# Nanobody substitutions against a Parcubacteria plasmid stabilization protein

The site on this plasmid stabilization protein from the Parcubacteria group mixes exposed hydrophobic side chains with arginine and lysine. A binder has to cover the nonpolar surface while leaving those positive charges with a partner or with access to water. All structures and binding effects described here are computed predictions, not experimental measurements.

Target sequence: MQVVRHRRFVKQAKKLPIALRLKARERVELLMRDARHPLLNDHPLHSPYDGCRSINITGDYRVVYRKITPDIIELRAIGTHPELYGD

Starting nanobody: EVQLVESGGGLVQPGGSLTLSCAASGSTFTFDIMAWYRQAPGKKRELVAGIAIDGSTDYMDSVKGRFTISRDNAKNSVYLQMNSLRAEDTAVYYCAADLFVDPRVRGLKRYWGQGTLVTVSS

Modelled complex:
């Protein structure tokens, strides 16, 4: 399985503390290994993120991703739940 | 073939100092994060310090004020200055280099060194 990165994800991730970026990396690795792992809470999203999915990183931080093919995922965004979805 | 080679480990008395070095060879990329991890016998590997390409740093709480991480992007190298060493700092120290946020890389790539032993005798 391969990982590609949307420009938005790259910009958002570079603003995060190093420990959080490394934790996000660990969770994306876990997603590639076992998408059903309970820590991920992997689930589909609705508008405005139709066709995307969410995984948990730590606290209220999430990664938004999309399945391009069965073998390729695209990381689209990273941030807190309010930053990504609003309230 | 990216290779990371650590050096600078050894035996030191409590309160002493060591400088660890790690050089990356074979890379066509400047790494987003370079970091030092450590693993003591019977414990999990833990992040000690990290440094990003822009120079920002992060440290585990128990080493703040004692350890300083730095990098030389031209040499693809990272350094860890360890001062005021304690017995609890005894571990194998590992260098890591990470490309997680690099849009030019397909997949997740992180490289590890083979480790360098630091022993702080009490």
């Amino acid at each position: 399985m391969q990982v590609v990165r949307h420009r938005r994800f790259v910009k958002q991730a570079k603003k995060l503390p190093i420990a959080l970026r490394l934790k996000a990396r660990e969770r994306v690795e876990l997603l590639m290994r076992d998408a059903r792992h309970p820590l991920l809470n992997d689930h589909p999203l609705h508008s405005p993120y139709d066709g995307c999915r969410s995984i948990n990183i730590t606290g209220d931080y999430r990664v938004v991703y999309r399945k391009i093919t069965p073998d390729i995922i695209e990381l689209r965004a990273i941030g807190t739940h309010p930053e990504l979805y609003g309230d | 073939e990216v290779q990371l080679v650590e050096s600078g480990g050894g035996l030191v008395q409590p309160g002493g100092s060591l400088t660890l070095s790690c050089a990356a060879s074979g890379s066509t990329f400047t790494f987003d994060i370079m970091a030092w991890y450590r693993q003591a016998p019977g414990k999990k590997r833990e992040l000690v310090a990290g440094i990003a390409i822009d120079g920002s740093t992060d440290y585990m709480d128990s080493v703040k004020g004692r350890f300083t991480i730095s990098r030389d992007n031209a040499k693809n190298s990272v350094y860890l200055q360890m001062n005021s060493l304690r017995a609890e700092d005894t571990a194998v120290y590992y260098c890591a280099a990470d490309l997680f946020v690099d849009p030019r890389v397909r997949g997740l790539k992180r490289y590890w060194g083979q480790g360098t032993l630091v022993t702080v005798s009490s």

Numbering is sequential along each chain and follows no antibody scheme.

At the start, the binder's I33 (CDR1), L47 (framework), A52 and D58 (CDR2) gather around a helical patch formed by target I18 and L22. Binder D32 and D98 make salt bridges with target R21 and R25, respectively. From CDR3, F100 nestles among target F9, A24, R25, V28 and L75, and L108 lies against target V3, V28, E29 and M32. The loop's backbone hydrogen-bonds to V3 and R5 on a target strand.

Each step modifies the running best, which changes only when a variant ranks higher.

## Step 1: G50K+F100M+G107M

G50K+F100M+G107M ranks far lower than the starting design. Originally, binder G50 sits at the edge of target I18, F100 fills the patch around target F9, and G107 bonds through its backbone to target V3 and R5. The variant cannot be placed reliably, so crowding at either glycine and loss of the aromatic ring are only possible causes.

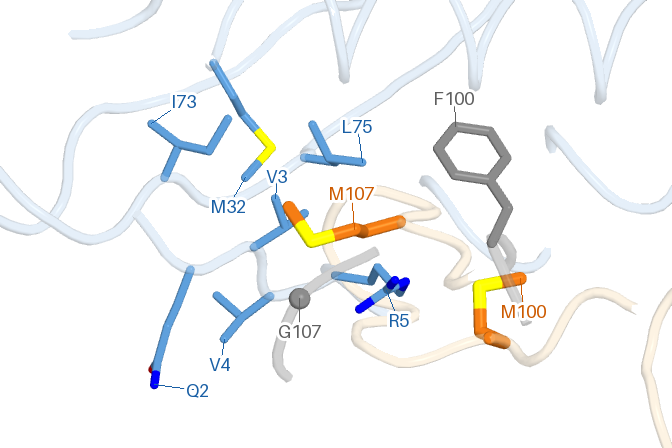
F100M and G107M overlaid on the earlier pose near target V3, R5 and L75, with old side chains gray, new ones orange and target residues blue. In every panel, a dashed line is a polar contact in that particular model; a bond that most other predictions lack is treated as absent in the text.

## Step 2: V105E+K109E

V105E+K109E is predicted to be harmless, without improving on the start. These CDR3 positions hydrogen-bond to target R5 and R25, respectively, through backbone atoms, which may explain why they accept new side chains. E105 also leans on R5, and the backbone bond to target V3 passes from binder G107 to R106.

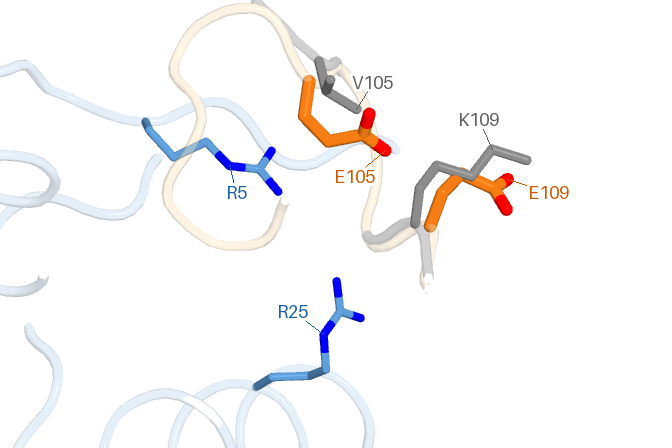
V105E and K109E with target R5 and R25.

## Step 3: D32W+F100D+D102T

Predicted affinity decreases sharply with D32W+F100D+D102T. W32 gives up the salt bridge to target R21, and T102 loses the backbone bond to target R5. D100 pairs with R5 but abandons all of the phenylalanine's packing, suggesting that a new salt bridge cannot repay these combined losses.

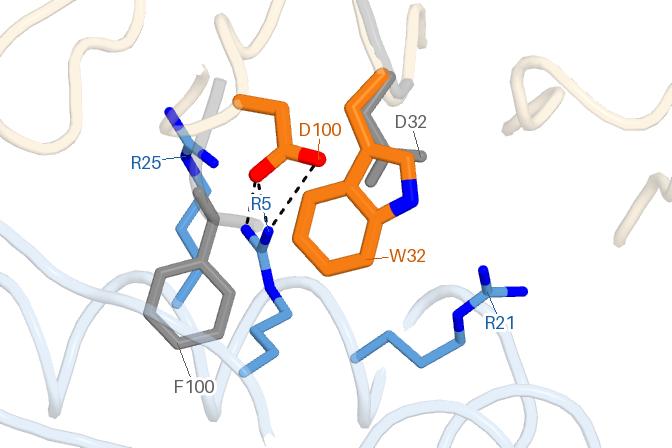
F100D and D32W near target R5, R21 and R25, with the old binder overlaid on the new pose.

## Step 4: I33L+F100I+P103V

I33L+F100I+P103V comes out behind in the prediction. L33 keeps target I18 and L22 but loses R21, while I100 keeps target F9 and R25 but no longer reaches A24, V28 or L75. V103 meets target V10 as proline does. All the new side chains are hydrophobic, so shape and reach probably matter too.

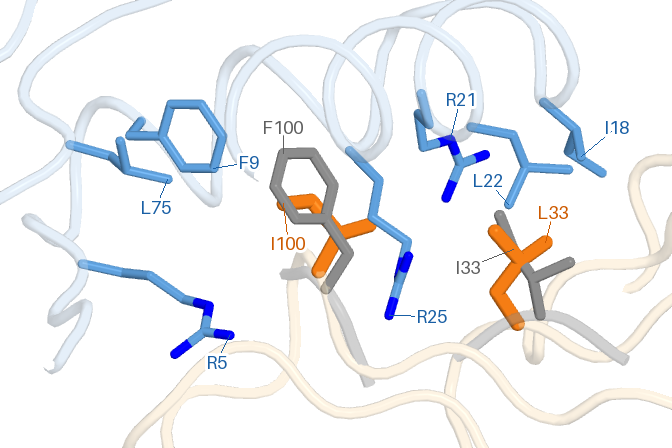
F100I and I33L among target F9, I18, R21, L22, R25 and L75.

## Step 5: D98Y

D98Y ranks about level with the start and is not kept. The CDR3 tyrosine still rests on target L22 and R25 but cannot form aspartate's salt bridge, and binder D32 also loses its bridge to target R21. Added packing, of binder F100 on R21 and L108 on R25, may compensate.

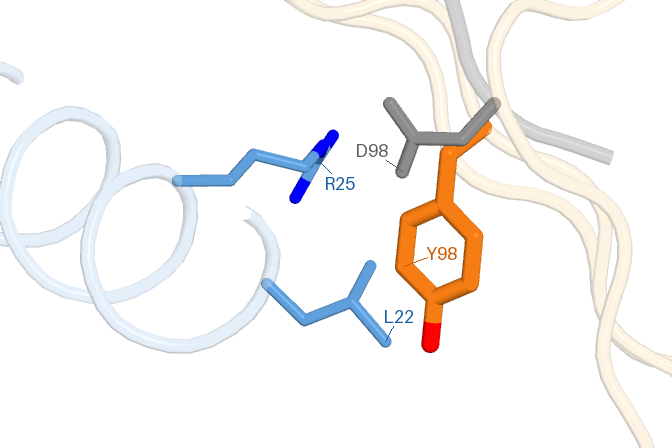
D98Y beside target L22 and R25.

## Step 6: I33L+D102A+R110G

I33L+D102A+R110G is expected to reduce affinity greatly. L33 again misses target R21, although A102 preserves the backbone bond to target R5. Glycine at CDR3 position 110 removes a positive charge near target R25, but also the packing against it, and binder D58 loses its bond to target A19. Lost contacts and a more flexible loop may outweigh any relief from repulsion.

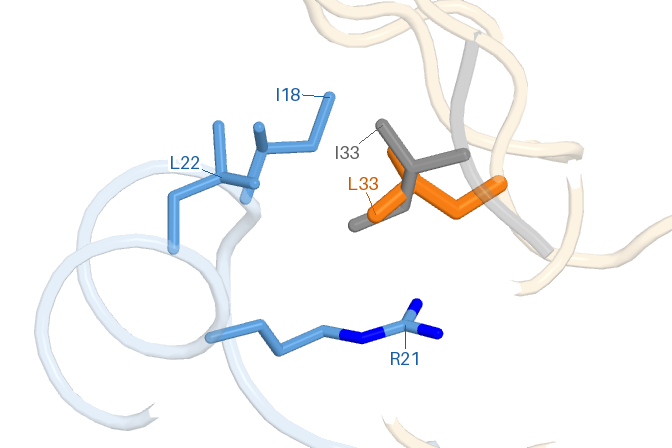
I33L with target I18, R21 and L22.

## Step 7: G50D+L108V+R110N

G50D+L108V+R110N is predicted to be very harmful. It puts a charge near target I18, shortens the leucine lying on target V28 and M32, and replaces the arginine against target R25. Any of these could hurt, and no trustworthy model of the complex emerges to separate them.

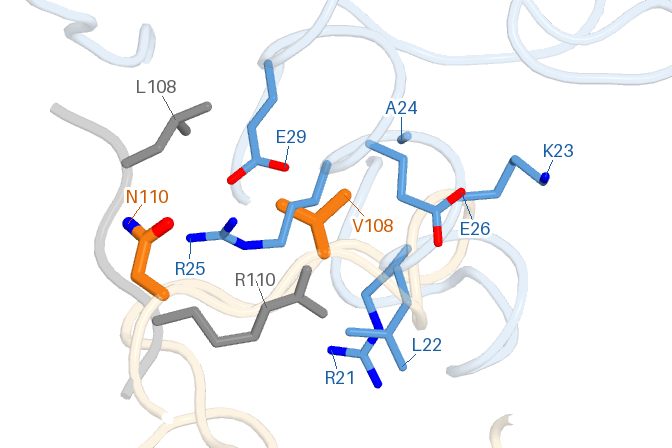
L108V and R110N overlaid on the earlier pose, near target L22, R25 and E29.

## Step 8: V101E

Predicted affinity increases with V101E, which becomes the running best. Valine at this CDR3 position touches target A13 and K14; glutamate keeps A13 and extends to target R21, packing against it and forming a salt bridge. Binder D32 loses its own bridge to R21, so the benefit plausibly comes from giving that arginine a better-placed partner.

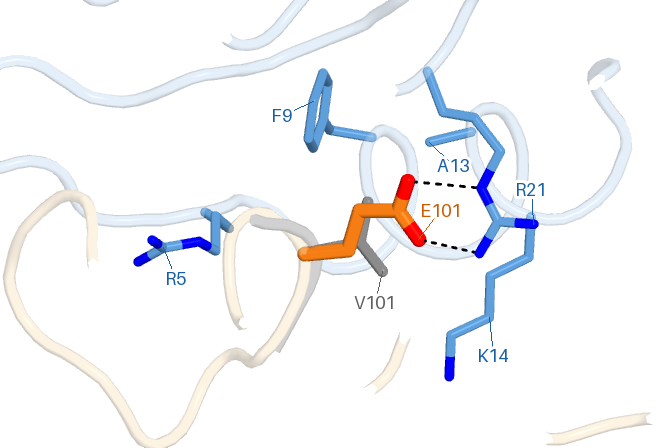
V101E with target A13, K14 and R21.

## Step 9: E101V+D102S+R106P

E101V+D102S+R106P ranks lower than the running best. Restoring valine trades the salt bridge to target R21 for contact with K14. S102 gains a backbone bond to target R5, while P106 loses the arginine's packing on target V4. Undoing the previous step probably explains at least part of the decline.

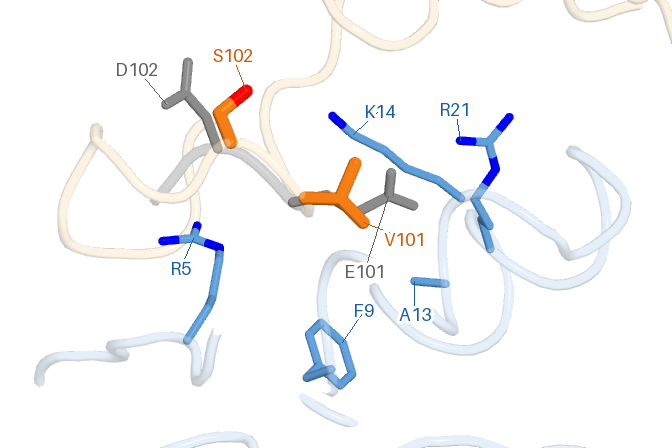
E101V and D102S with target R5, A13, K14 and R21.

## Step 10: I33R

I33R alone comes out far behind in the prediction. Isoleucine fits against target I18, R21 and L22, whereas the arginine variant has no dependable binding arrangement. A long, positive side chain is likely a poor match for a hydrophobic patch bordered by another arginine.

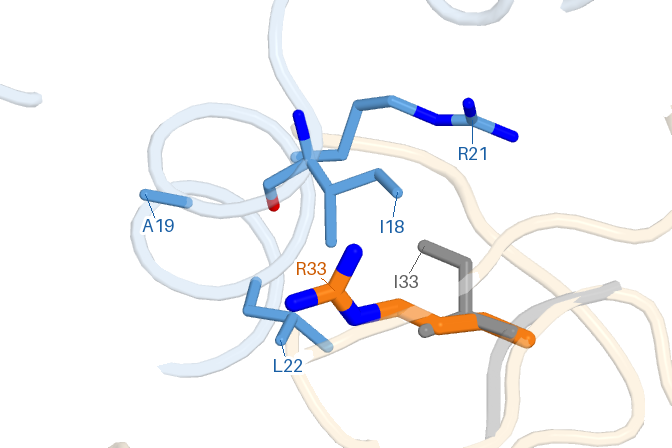
I33R overlaid on the earlier pose beside target I18, A19, R21 and L22.

## Step 11: D102W+V105E+R110Y

With D102W+V105E+R110Y, predicted affinity decreases steeply. The binder shifts: W102 finds no stable partner, E105 exchanges its backbone bond to target R5 for a salt bridge to R7, and Y110 lies on target R25 and V28. Binder D58 loses its packing on target I18 and its bond to A19. The new contacts seem to come at the expense of the original fit.

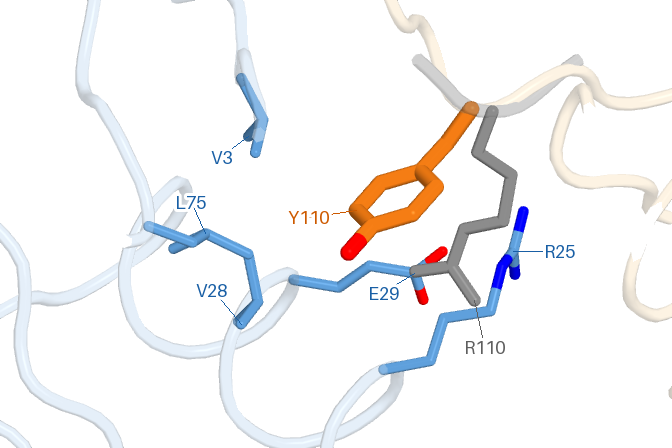
R110Y near target R25, V28 and E29, with the old binder overlaid on the new pose.

## Step 12: V105L

V105L leaves predicted affinity essentially unchanged and is not carried forward. Leucine keeps the backbone hydrogen bond to target R5, and its extra carbon finds nothing new to touch.

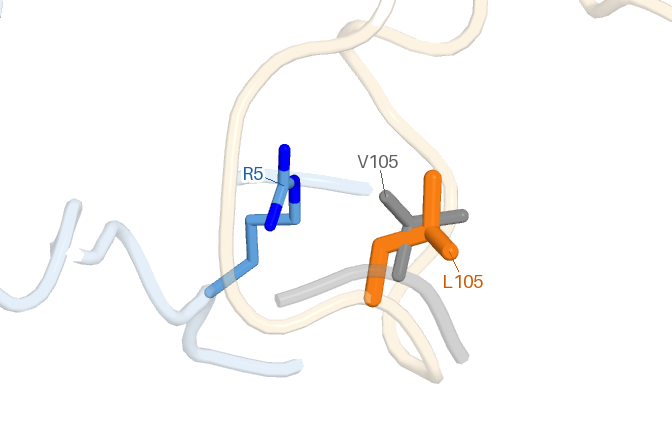
V105L beside target R5.

## Step 13: D58M+D98E+V105L

D58M+D98E+V105L is expected to reduce affinity. E98 retains the salt bridge to target R25 and adds contact with L22, and L105 still bonds to target R5. M58 stays on target I18 but loses the hydrogen bond to the A19 backbone, while binder L47 also leaves A19. Those losses are a plausible cause, though the longer acid at 98 cannot be ruled out.

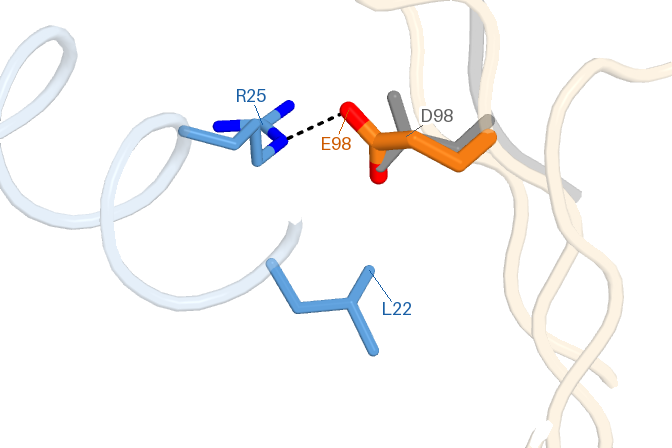
D98E with target L22 and R25.

## Step 14: D58V+F100R+D102G

D58V+F100R+D102G ranks lower. R100 makes no lasting contact where phenylalanine packs broadly, as might be expected of a positive charge at a nonpolar patch flanked by arginines. V58 touches target I18 and A19 without aspartate's hydrogen bond, and G102 only grazes target R5 and V10. The share of each substitution is unresolved.

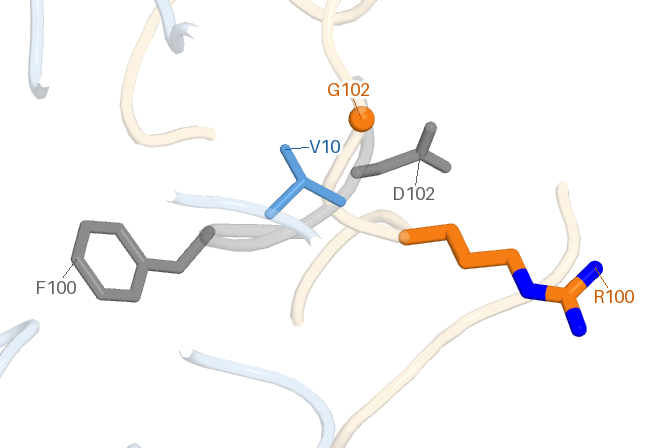
F100R and D102G with target V10, the old binder overlaid on the new pose.

## Step 15: T30I+L99Y+D102N

T30I+L99Y+D102N is predicted to be helpful, and all three join E101 in the running best. Their own contacts do not explain why: position 30 in CDR1 has no steady partner, and 99 and 102 only brush target R5, before and after.

Nearby, binder E101 gains target K14, L108 gains a backbone bond to target R25, and R106 takes over the bond to target V3 from G107. Binder D58 loses its bond to target A19, and D98 its salt bridge to R25. The loop may be settling differently.

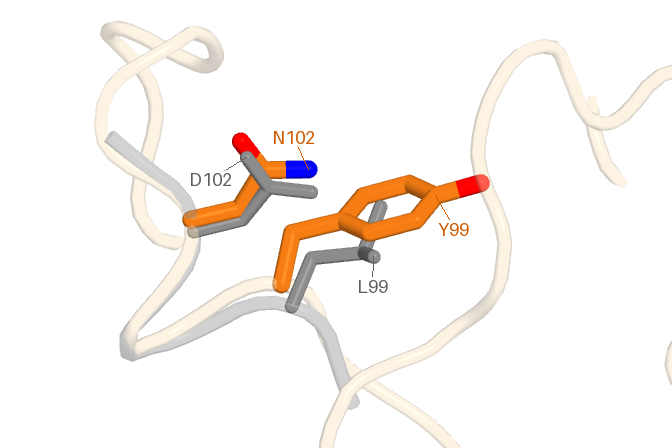
D102N and L99Y, with no target residue close enough to be drawn.

## Step 16: D98Y+K109E

D98Y+K109E comes out ahead in the prediction and becomes the running best. Y98 covers target L22 as well as R25, while position 109 stays at the fringe of R25. Binder F100 trades target V28 and L75 for R21, and L108 leaves target E29. Binder N102 gains a backbone bond to target R5, and P103 meets V10.

Both substitutions appear earlier in neutral variants. Here D98 has already lost its salt bridge, so tyrosine may cost less, and E109 may suit the positive surroundings. Neither is tested alone in this background.

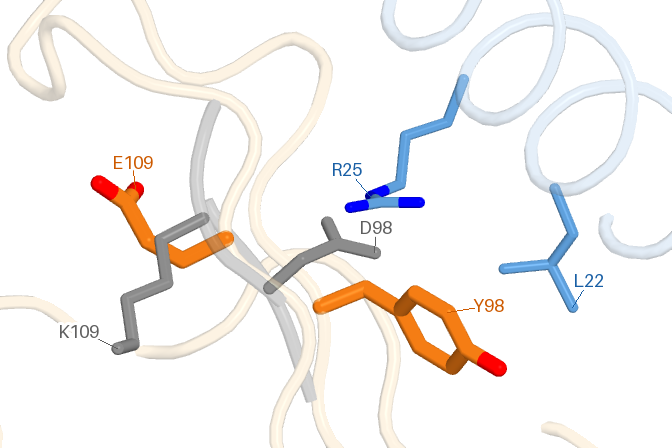
D98Y and K109E with target L22 and R25.

## Step 17: G107W

G107W is predicted to be harmful. Tryptophan keeps the backbone bond to target R5 and adds packing on M1 and Q2, while binder R106 loses Q2. Binder Y99 and L108 also gain contacts, so the interface alone does not explain the result. The loop may need glycine's small size or backbone freedom.

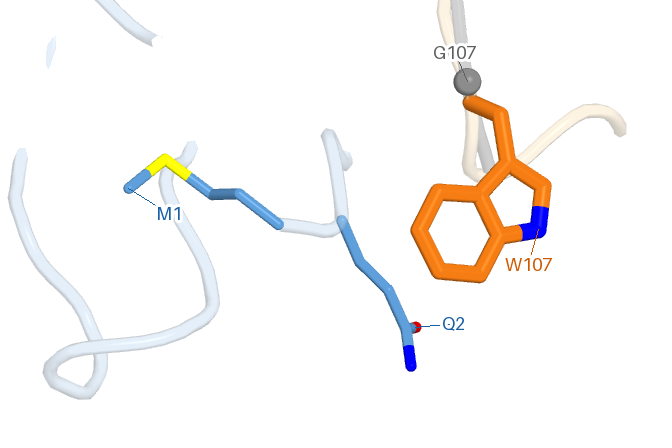
G107W beside target M1 and Q2.

## Step 18: V105T

V105T ranks far lower than the running best. Threonine, similar in shape to valine, keeps the backbone bond to target R5 and adds a side-chain hydrogen bond to it. Elsewhere, binder E101 loses target K14, while L47 and L108 gain packing. These modest changes do not account for so large a drop.

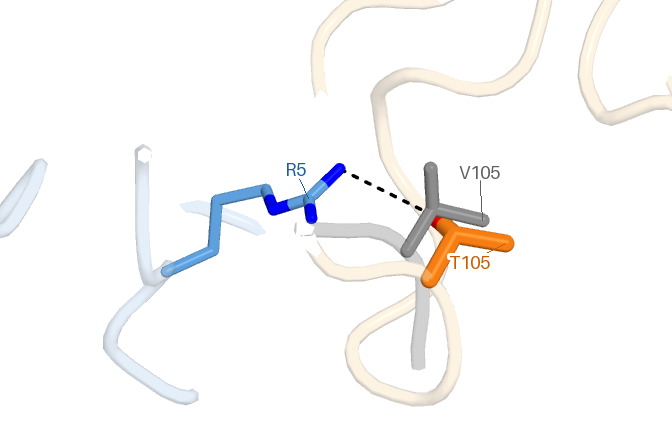
V105T beside target R5.

## Step 19: S56W+V105W+R110D

S56W+V105W+R110D is expected to reduce affinity substantially. In CDR2, W56 only skims target I18 and R21, as serine does, and W105 keeps the backbone bond to target R5, so the added bulk gains little contact. D110 turns repulsion from target R25 into a salt bridge but now sits near target E29, perhaps exchanging one charge conflict for another.

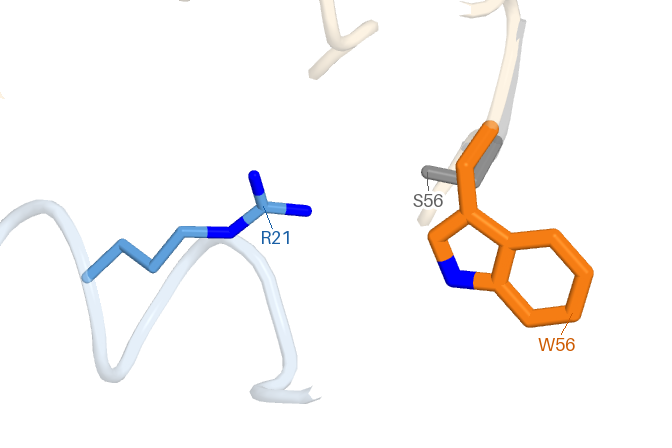
S56W beside target R21.

## The final design

The best design is the one from step 16, which carries T30I+D98Y+L99Y+V101E+D102N+K109E. It ranks far higher than the start, and its interface is modelled with confidence.

Final sequence: EVQLVESGGGLVQPGGSLTLSCAASGSTFIFDIMAWYRQAPGKKRELVAGIAIDGSTDYMDSVKGRFTISRDNAKNSVYLQMNSLRAEDTAVYYCAAYYFENPRVRGLERYWGQGTLVTVSS

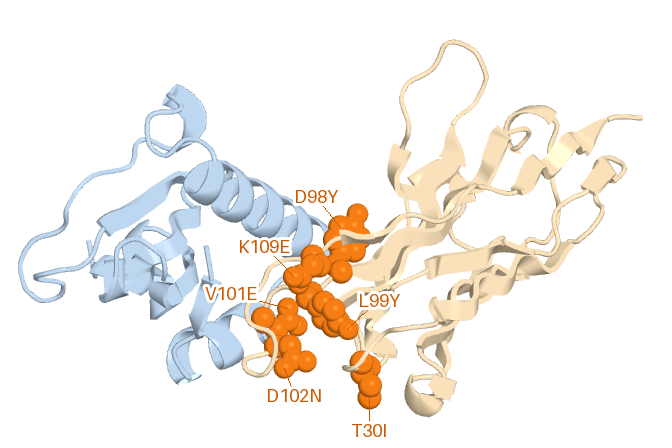
The whole final complex, with the target pale blue, the binder pale orange and side chains that differ from the start as orange spheres.

## What this target wants from a binder

The predictions favor well-fitted hydrophobic side chains on the target's helices: binder I33 on target I18 and L22, F100 between target F9 and R25, and L108 on target V3 and V28. Every variant replacing one of these ranks lower, although only I33R is tested alone.

They also favor glutamate at binder position 101, paired with target R21, the only gain traced to a single substitution. Tyrosine at 98 over target L22 and R25 is favored together with E109, in a design already carrying I30, Y99, E101 and N102.

Target V3 and R5 are held largely by the CDR3 backbone, yet side chains there still matter. Glycine is preferred to tryptophan at 107, and position 105 accepts leucine but not threonine, for unclear reasons. Binder G50 and R110 are worth keeping, the latter despite its closeness to target R25: all variants changing either rank far lower, though always with other substitutions present.

The predictions argue against charged residues at binder positions 33, 50 and 100, against added bulk with nothing to rest on, and against giving up broad hydrophobic packing to gain a salt bridge.